Interviewer: The target is a cytochrome c from Alphaproteobacteria: MIRWLFAAALLSAIAPPASAEWTKNQRVRFVGSCIEGCQATPNLSGPGKAACPTACNCLADQGEKTMTPADFEEADKAAAKDKMTPKMDELAKHFPACARQALGR

The starting binder is an antibody Fv: VH: EVQLVESGGGLVQPGGSLRLSCAASGYTFSDYDMHWVRQAPGKGLEWVGMIDPEDGETRFNPNFKDRFTISADTSKNTAYLQMNSLRAEDTAVYYCATPHDLDVALSYWGQGTLVTVSS VL: DIQMTQSPSSLSASVGDRVTITCKSSQSIKTSFLGYNLLAWYQQKPGKAPKLLIYWASNLESGVPSRFSGSGSGTDFTLTISSLQPEDFATYYCQQTYSSPLTFGQGTKVEIK

The predicted pose of the binder on its target:
């Protein structure tokens, strides 16, 4: 009875679950790929390359708010075909702000 | 406040030489590239080249590589544009400019210094 | 070298008009990293240094009025002024930062009718 009532009330009355955090493996893959791509930016200085880890972790933090582990795997599969999912495309729009925070000038 | 101040412009005869300075303040000079951009009277913008002040690495517009050099003195927070074998078509306002961050877009510009190459 | 071609070279418009300036690169300036386009837009008023308006094709520089916007991808880019103001009379330049040498468009002069 309590479990039955609790399940029904929980599903209808409680705020939607927060987006699930990525697994440790998913985050490591995202951040590693992001750093590699960021550091390959044409004409980037040494200090700019050194800021890439900070900018990429900022982007990963945003990604974990808006993308589930399943969304991440869908995006990774699309990236292998040189395509972006709508959720990854939306996440990417946060990178300029993350980049501006990372250098701190 | 980030500030860039060019100096050293003036009148020079064809074949002459001139060194421009760009004094920088308000940020860590060695952390950001410094660019030189020129503009001939009534014309558009032309990228001359850039330097990474930390290691001295430069990149040039090929049109200038044999006649112009870029250097930096981190102890003085100053970049230099050495111009040799000057021609009338080198008459321009010369700007220094530096990017804000990872985007390489030139967020900060000096006021420019005029170089006139004329007999 | 990547050539940048702006259109038009000049235009006349009235205060309040929507103004559109295009910039075309001779090859793609879109990075494989997150699909960013390494294109900047600058405004220059007579006797003044250029001022950065837009970076990475569509991101507004701090302090730039929201009537300015950038769009486009790959080779085709647009700067839009949604409602032209008297202070917007200037020459506008695009610039690619994808490949050395960094190159500017030839400029678009915006004049009042």

What is the site like?

Designer: It includes helical residues such as C38, G48, F95, P96, A99 and R100, a loop from T41 to S45, and a tail ending at R105. H: and L: mark the binder's heavy and light chains, each numbered sequentially, and unprefixed residues are the target's. All structures and effects here are model predictions, not measurements.

Interviewer: The opening round pairs H:H100E with H:V104I in CDR-H3. What happens?

Designer: H:H100 packs against and hydrogen-bonds to R100, while H:V104 grazes N43. The pair is computed to be favorable and becomes the incumbent, the best design so far. The glutamate forms a salt bridge with R105 and the isoleucine packs against N43 and L44, although H:D101 loses its bridge to R100. Either mutation could be responsible.

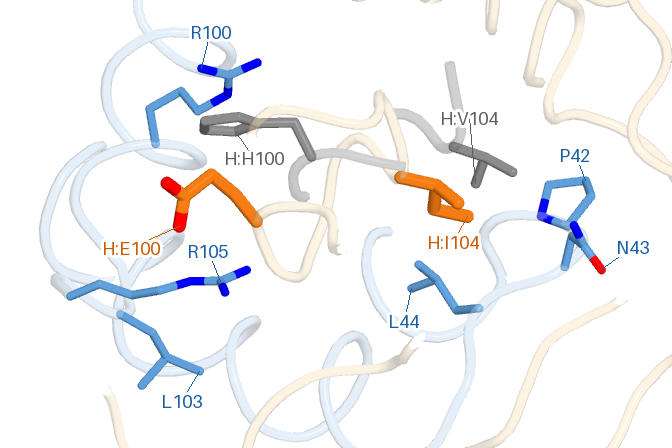
H:H100E and H:V104I near N43, L44, R100 and R105, with old side chains gray, new ones orange and target residues blue. The close-ups each come from a single predicted structure, whose polar contacts are dashed; the text goes by what most predictions agree on, which may be fewer bonds.

Interviewer: And L:Y55F, in the framework?

Designer: The tyrosine rests on P96 and R100 and hydrogen-bonds to the P96 backbone. The modelled interaction gets stronger, so this mutation stays. Phenylalanine keeps both packing contacts, suggesting that the ring matters more than a hydroxyl that may be costly to bury.

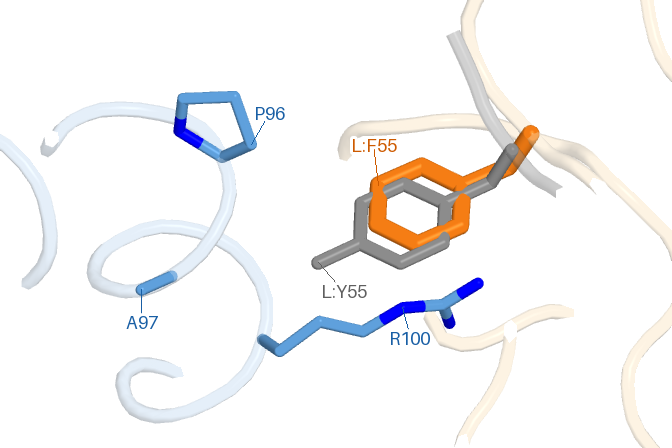
L:Y55F beside P96, A97 and R100.

Interviewer: What about H:L102F with L:L34P?

Designer: H:L102 sits against G48, A51 and A99, and L:L34 against F95. Together the mutations are predicted to be highly deleterious. No reliable pose emerges, so I can only speculate that the ring is too bulky or proline distorts CDR-L1.

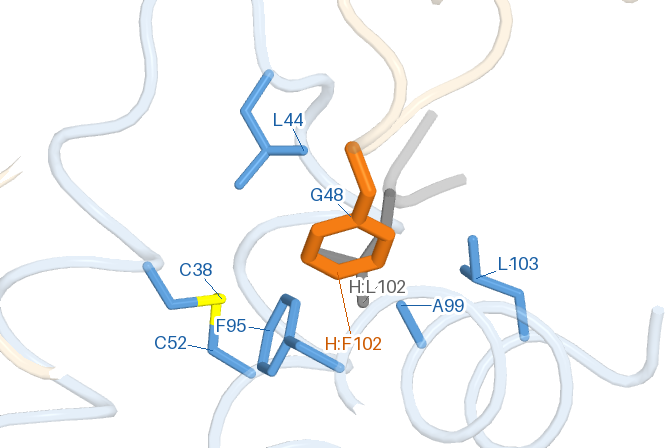
H:L102F among C38, G48, C52, F95 and A99.

Interviewer: How does L:S100G fare in CDR-L3?

Designer: The serine hydrogen-bonds to N43. Replacing it is computed to be strongly unfavorable. Glycine hardly reaches N43, so the lost bond, perhaps with added loop flexibility, is the likely cause.

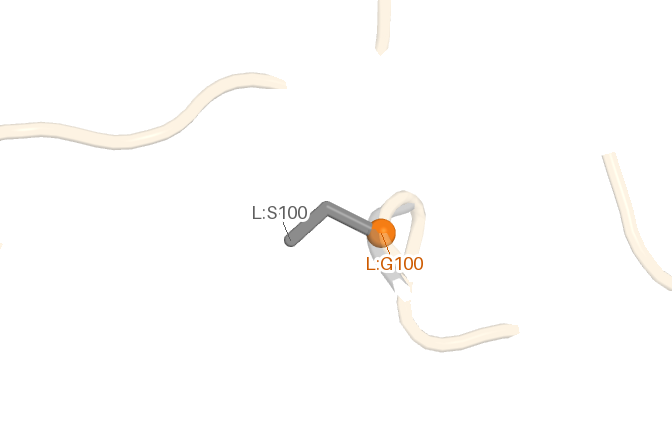
L:S100G, with the old binder overlaid on the new pose and no target residue near enough to draw.

Interviewer: Next come H:E100L and H:D103S.

Designer: H:E100 touches R100 and L103 and pairs with R105, while H:D103 pairs with R100. The modelled interaction gets weaker. Both salt bridges vanish, and H:Y27, H:Y32 and H:T98 lose R105. Removing two acids probably leaves the arginines poorly matched.

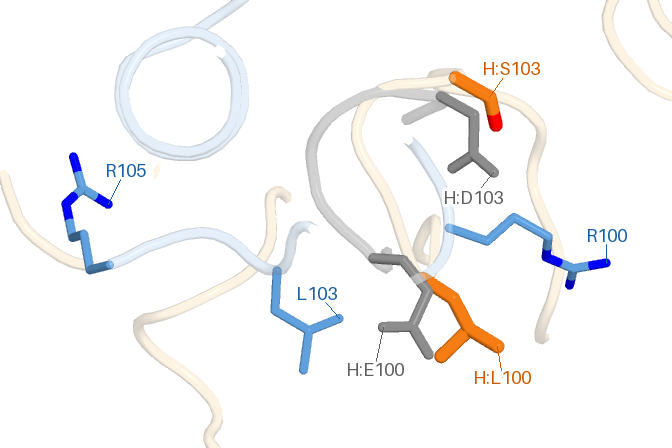
H:E100L and H:D103S near R100, L103 and R105.

Interviewer: What do L:Y36K and L:E61Y do?

Designer: L:Y36, in CDR-L1, packs against F95 and P96 and bonds to the A92 backbone. L:E61, in CDR-L2, bridges to R100. This round is predicted to be very harmful, and the binder's placement becomes uncertain. Putting charge on a nonpolar patch or removing an arginine's partner could each explain it.

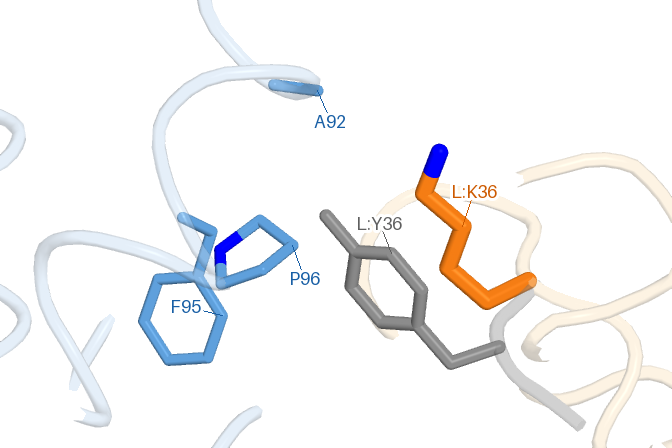
L:Y36K beside A92, F95 and P96.

Interviewer: And two glycines, H:D31G and H:D101G?

Designer: H:D31, in CDR-H1, brushes P47, and H:D101 packs against P47 and L103. The pair is predicted to be beneficial and joins the incumbent. Both glycines touch the target only lightly, but H:E100 now bridges to both arginines and bonds to the R105 backbone. Trimming the side chains may let CDR-H3 settle differently, though neither mutation is isolated.

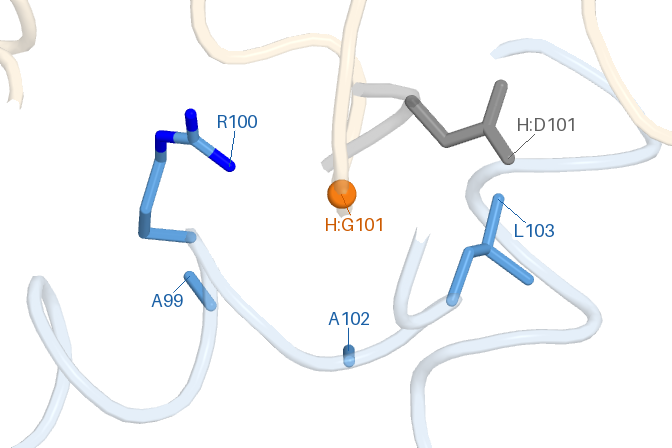
H:D101G near A99, R100, A102 and L103, with the old binder overlaid on the new pose.

Interviewer: What follows from L:N59V with L:Y98Q?

Designer: L:N59 lies against P96, and L:Y98, in CDR-L3, against P42. The modelled interaction gets much weaker. Both contacts survive, and the glutamine adds a backbone hydrogen bond to N43, so local contacts don't explain it. Farther off, H:E100 loses its bonds to R105 and H:R59 its bond to the N43 backbone, which may contribute.

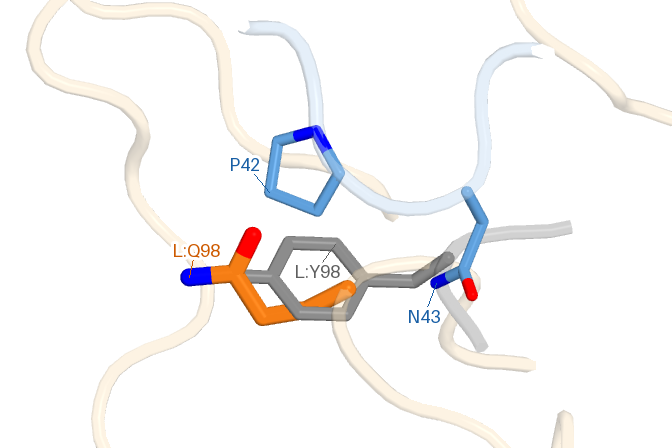
L:Y98Q beside P42 and N43.

Interviewer: How about H:Y27D in CDR-H1?

Designer: The tyrosine packs against R105. The swap is predicted to be neutral, and the incumbent stands. Aspartate gains a salt bridge to R105, but H:E100 loses its bridge to R100 and its bond to the R105 backbone, so gains and losses may cancel.

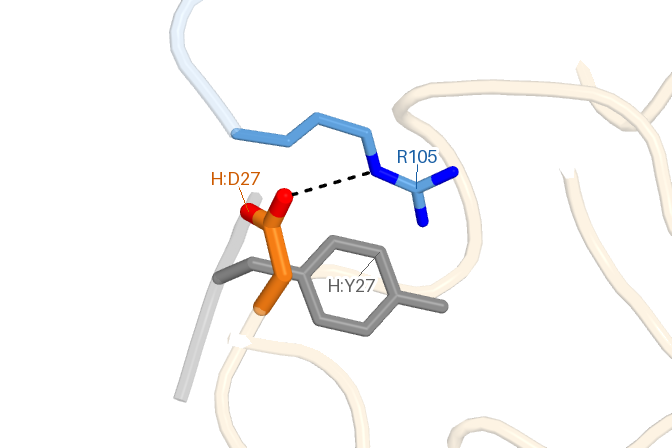
H:Y27D beside R105.

Interviewer: And H:E100G on its own?

Designer: The glutamate engages both R100 and R105. Losing it is computed to be unfavorable. Glycine only skims the arginines, and H:L102 loses C52 and its backbone bond with A99. The acid seems both to balance charge and to position the loop.

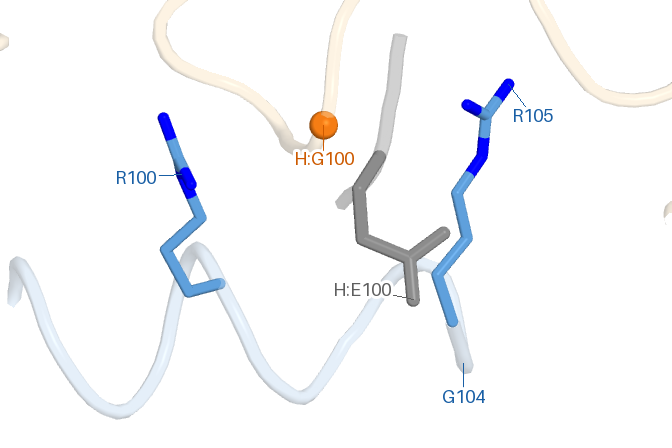
H:E100G near R100, G104 and R105.

Interviewer: What if H:D103L accompanies the reversion L:F55Y?

Designer: In the incumbent, H:D103 touches L44 and hydrogen-bonds to S45, while L:F55 lies on P96 and R100. The combination is predicted to be harmless but no improvement, so it is dropped. Leucine packs against R100, and tyrosine keeps the ring contacts. The new packing may offset the lost bonds, though the paired effects can't be separated.

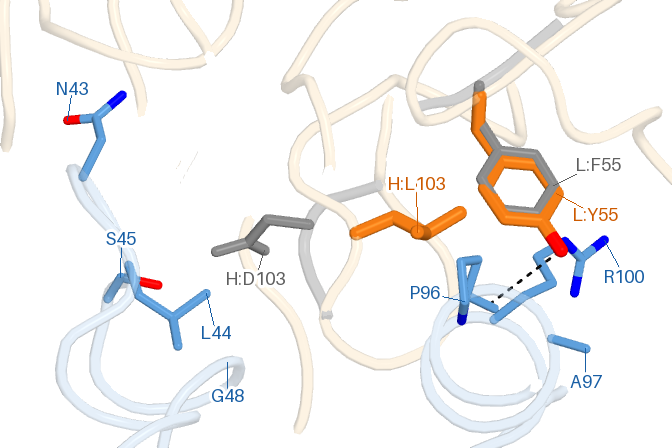
L:F55Y and H:D103L near L44, S45, P96 and R100.

Interviewer: Then H:P99I with H:L102I?

Designer: The H:P99 backbone bonds to R105, and H:L102 nestles among C38, G48, A51, C52, F95 and A99. The result is computed to be sharply unfavorable. H:I99 makes no lasting contact, and H:I102 loses F95 and the backbone bond with A99. Losing proline's rigidity or branching nearer the backbone could reshape CDR-H3.

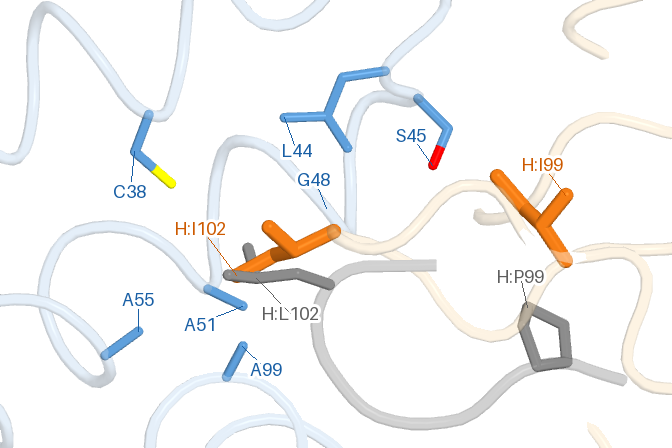
H:L102I and H:P99I with C38, G48, A51 and A99.

Interviewer: What about H:G101D with L:Y98F?

Designer: The glycine lightly touches A99, R100, A102 and L103, and the tyrosine rests on P42. These mutations are predicted to be deleterious. Phenylalanine keeps P42 and aspartate meets P47, but H:E100 loses its bridge to R100. That fits a preference for glycine at H:101, without excluding a role for the tyrosine's hydroxyl.

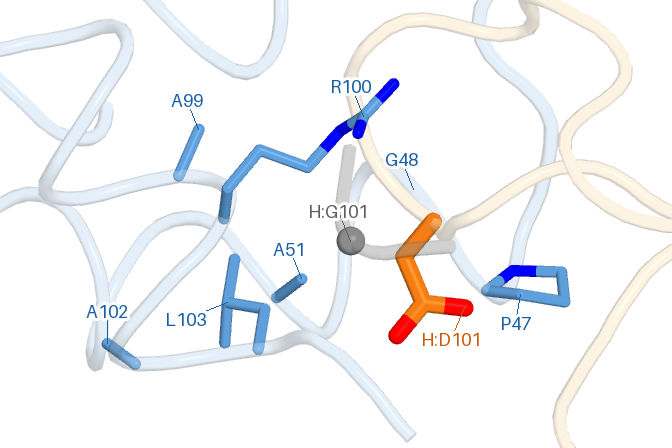
H:G101D near P47, A99, R100 and L103.

Interviewer: And H:G31T with L:E61Q?

Designer: H:G31 grazes P47 and L103, and L:E61 bridges to R100. The modelled interaction gets far weaker. Threonine makes the same faint contacts, while glutamine offers R100 only a hydrogen bond, and H:E100 loosens its hold on R105. I suspect the lost charge, but threonine could contribute.

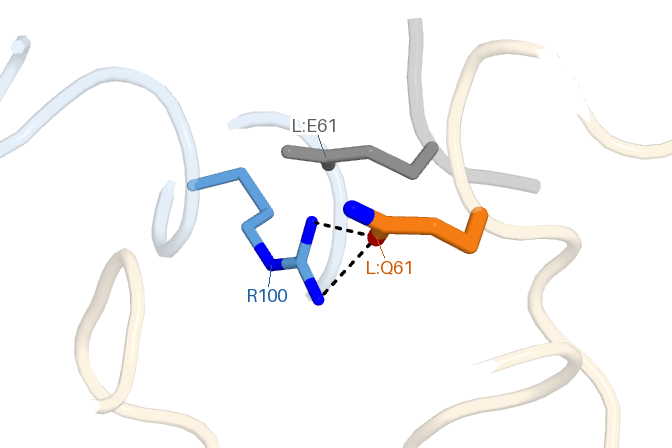
L:E61Q beside R100.

Interviewer: What does H:I104E do?

Designer: The isoleucine packs against A99 and R100. The mutation is predicted to be harmful. Glutamate bonds to S45 instead, H:E100 loses its bridge to R100, and H:L102 loses C38. Even beside an arginine, this position appears to prefer nonpolar packing.

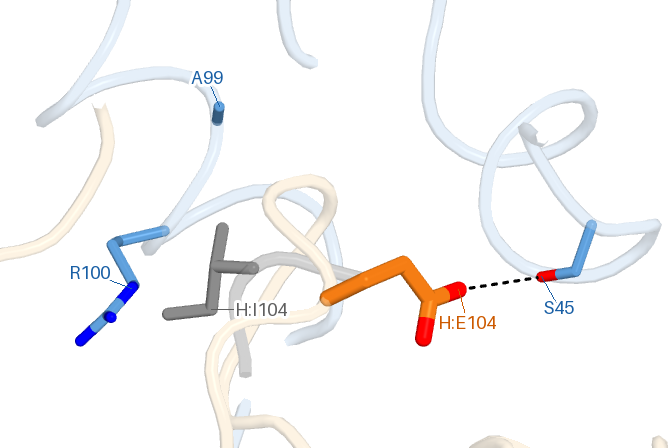
H:I104E near S45, A99 and R100.

Interviewer: Which design comes out best overall?

Designer: The incumbent carrying H:D31G, H:H100E, H:D101G, H:V104I and L:Y55F. Its modelled interaction is far stronger than the starting design's, with moderate confidence in the interface.

Its sequence is: VH: EVQLVESGGGLVQPGGSLRLSCAASGYTFSGYDMHWVRQAPGKGLEWVGMIDPEDGETRFNPNFKDRFTISADTSKNTAYLQMNSLRAEDTAVYYCATPEGLDIALSYWGQGTLVTVSS VL: DIQMTQSPSSLSASVGDRVTITCKSSQSIKTSFLGYNLLAWYQQKPGKAPKLLIFWASNLESGVPSRFSGSGSGTDFTLTISSLQPEDFATYYCQQTYSSPLTFGQGTKVEIK

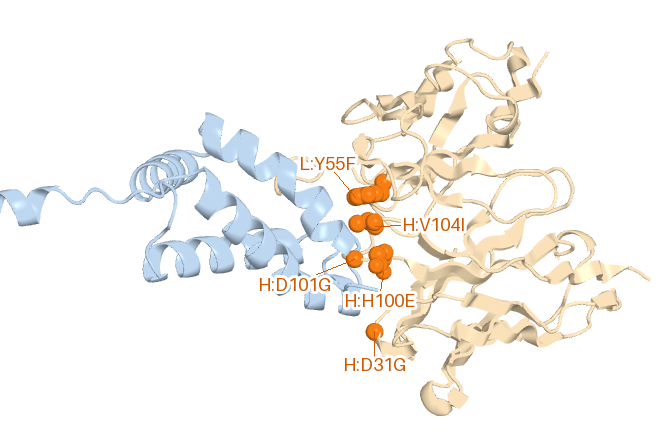
The whole final complex, with the target pale blue, the binder pale orange and side chains that differ from the start as orange spheres.

Interviewer: So what does this target want?

Designer: The predictions favor acids facing R100 and R105, at H:100 and probably L:61. They favor nonpolar packing on the helices: leucine at H:102, isoleucine at H:104, phenylalanine at L:55, and the aromatics L:F33, L:Y36 and L:W56 around F95. N43 wants a hydrogen-bond partner, notably L:S100. On evidence from paired mutations only, keep H:P99 and the glycines at H:31 and H:101. Avoid stripping the arginines of their partners, putting charge into packing positions, or trusting a new bond that costs contacts elsewhere.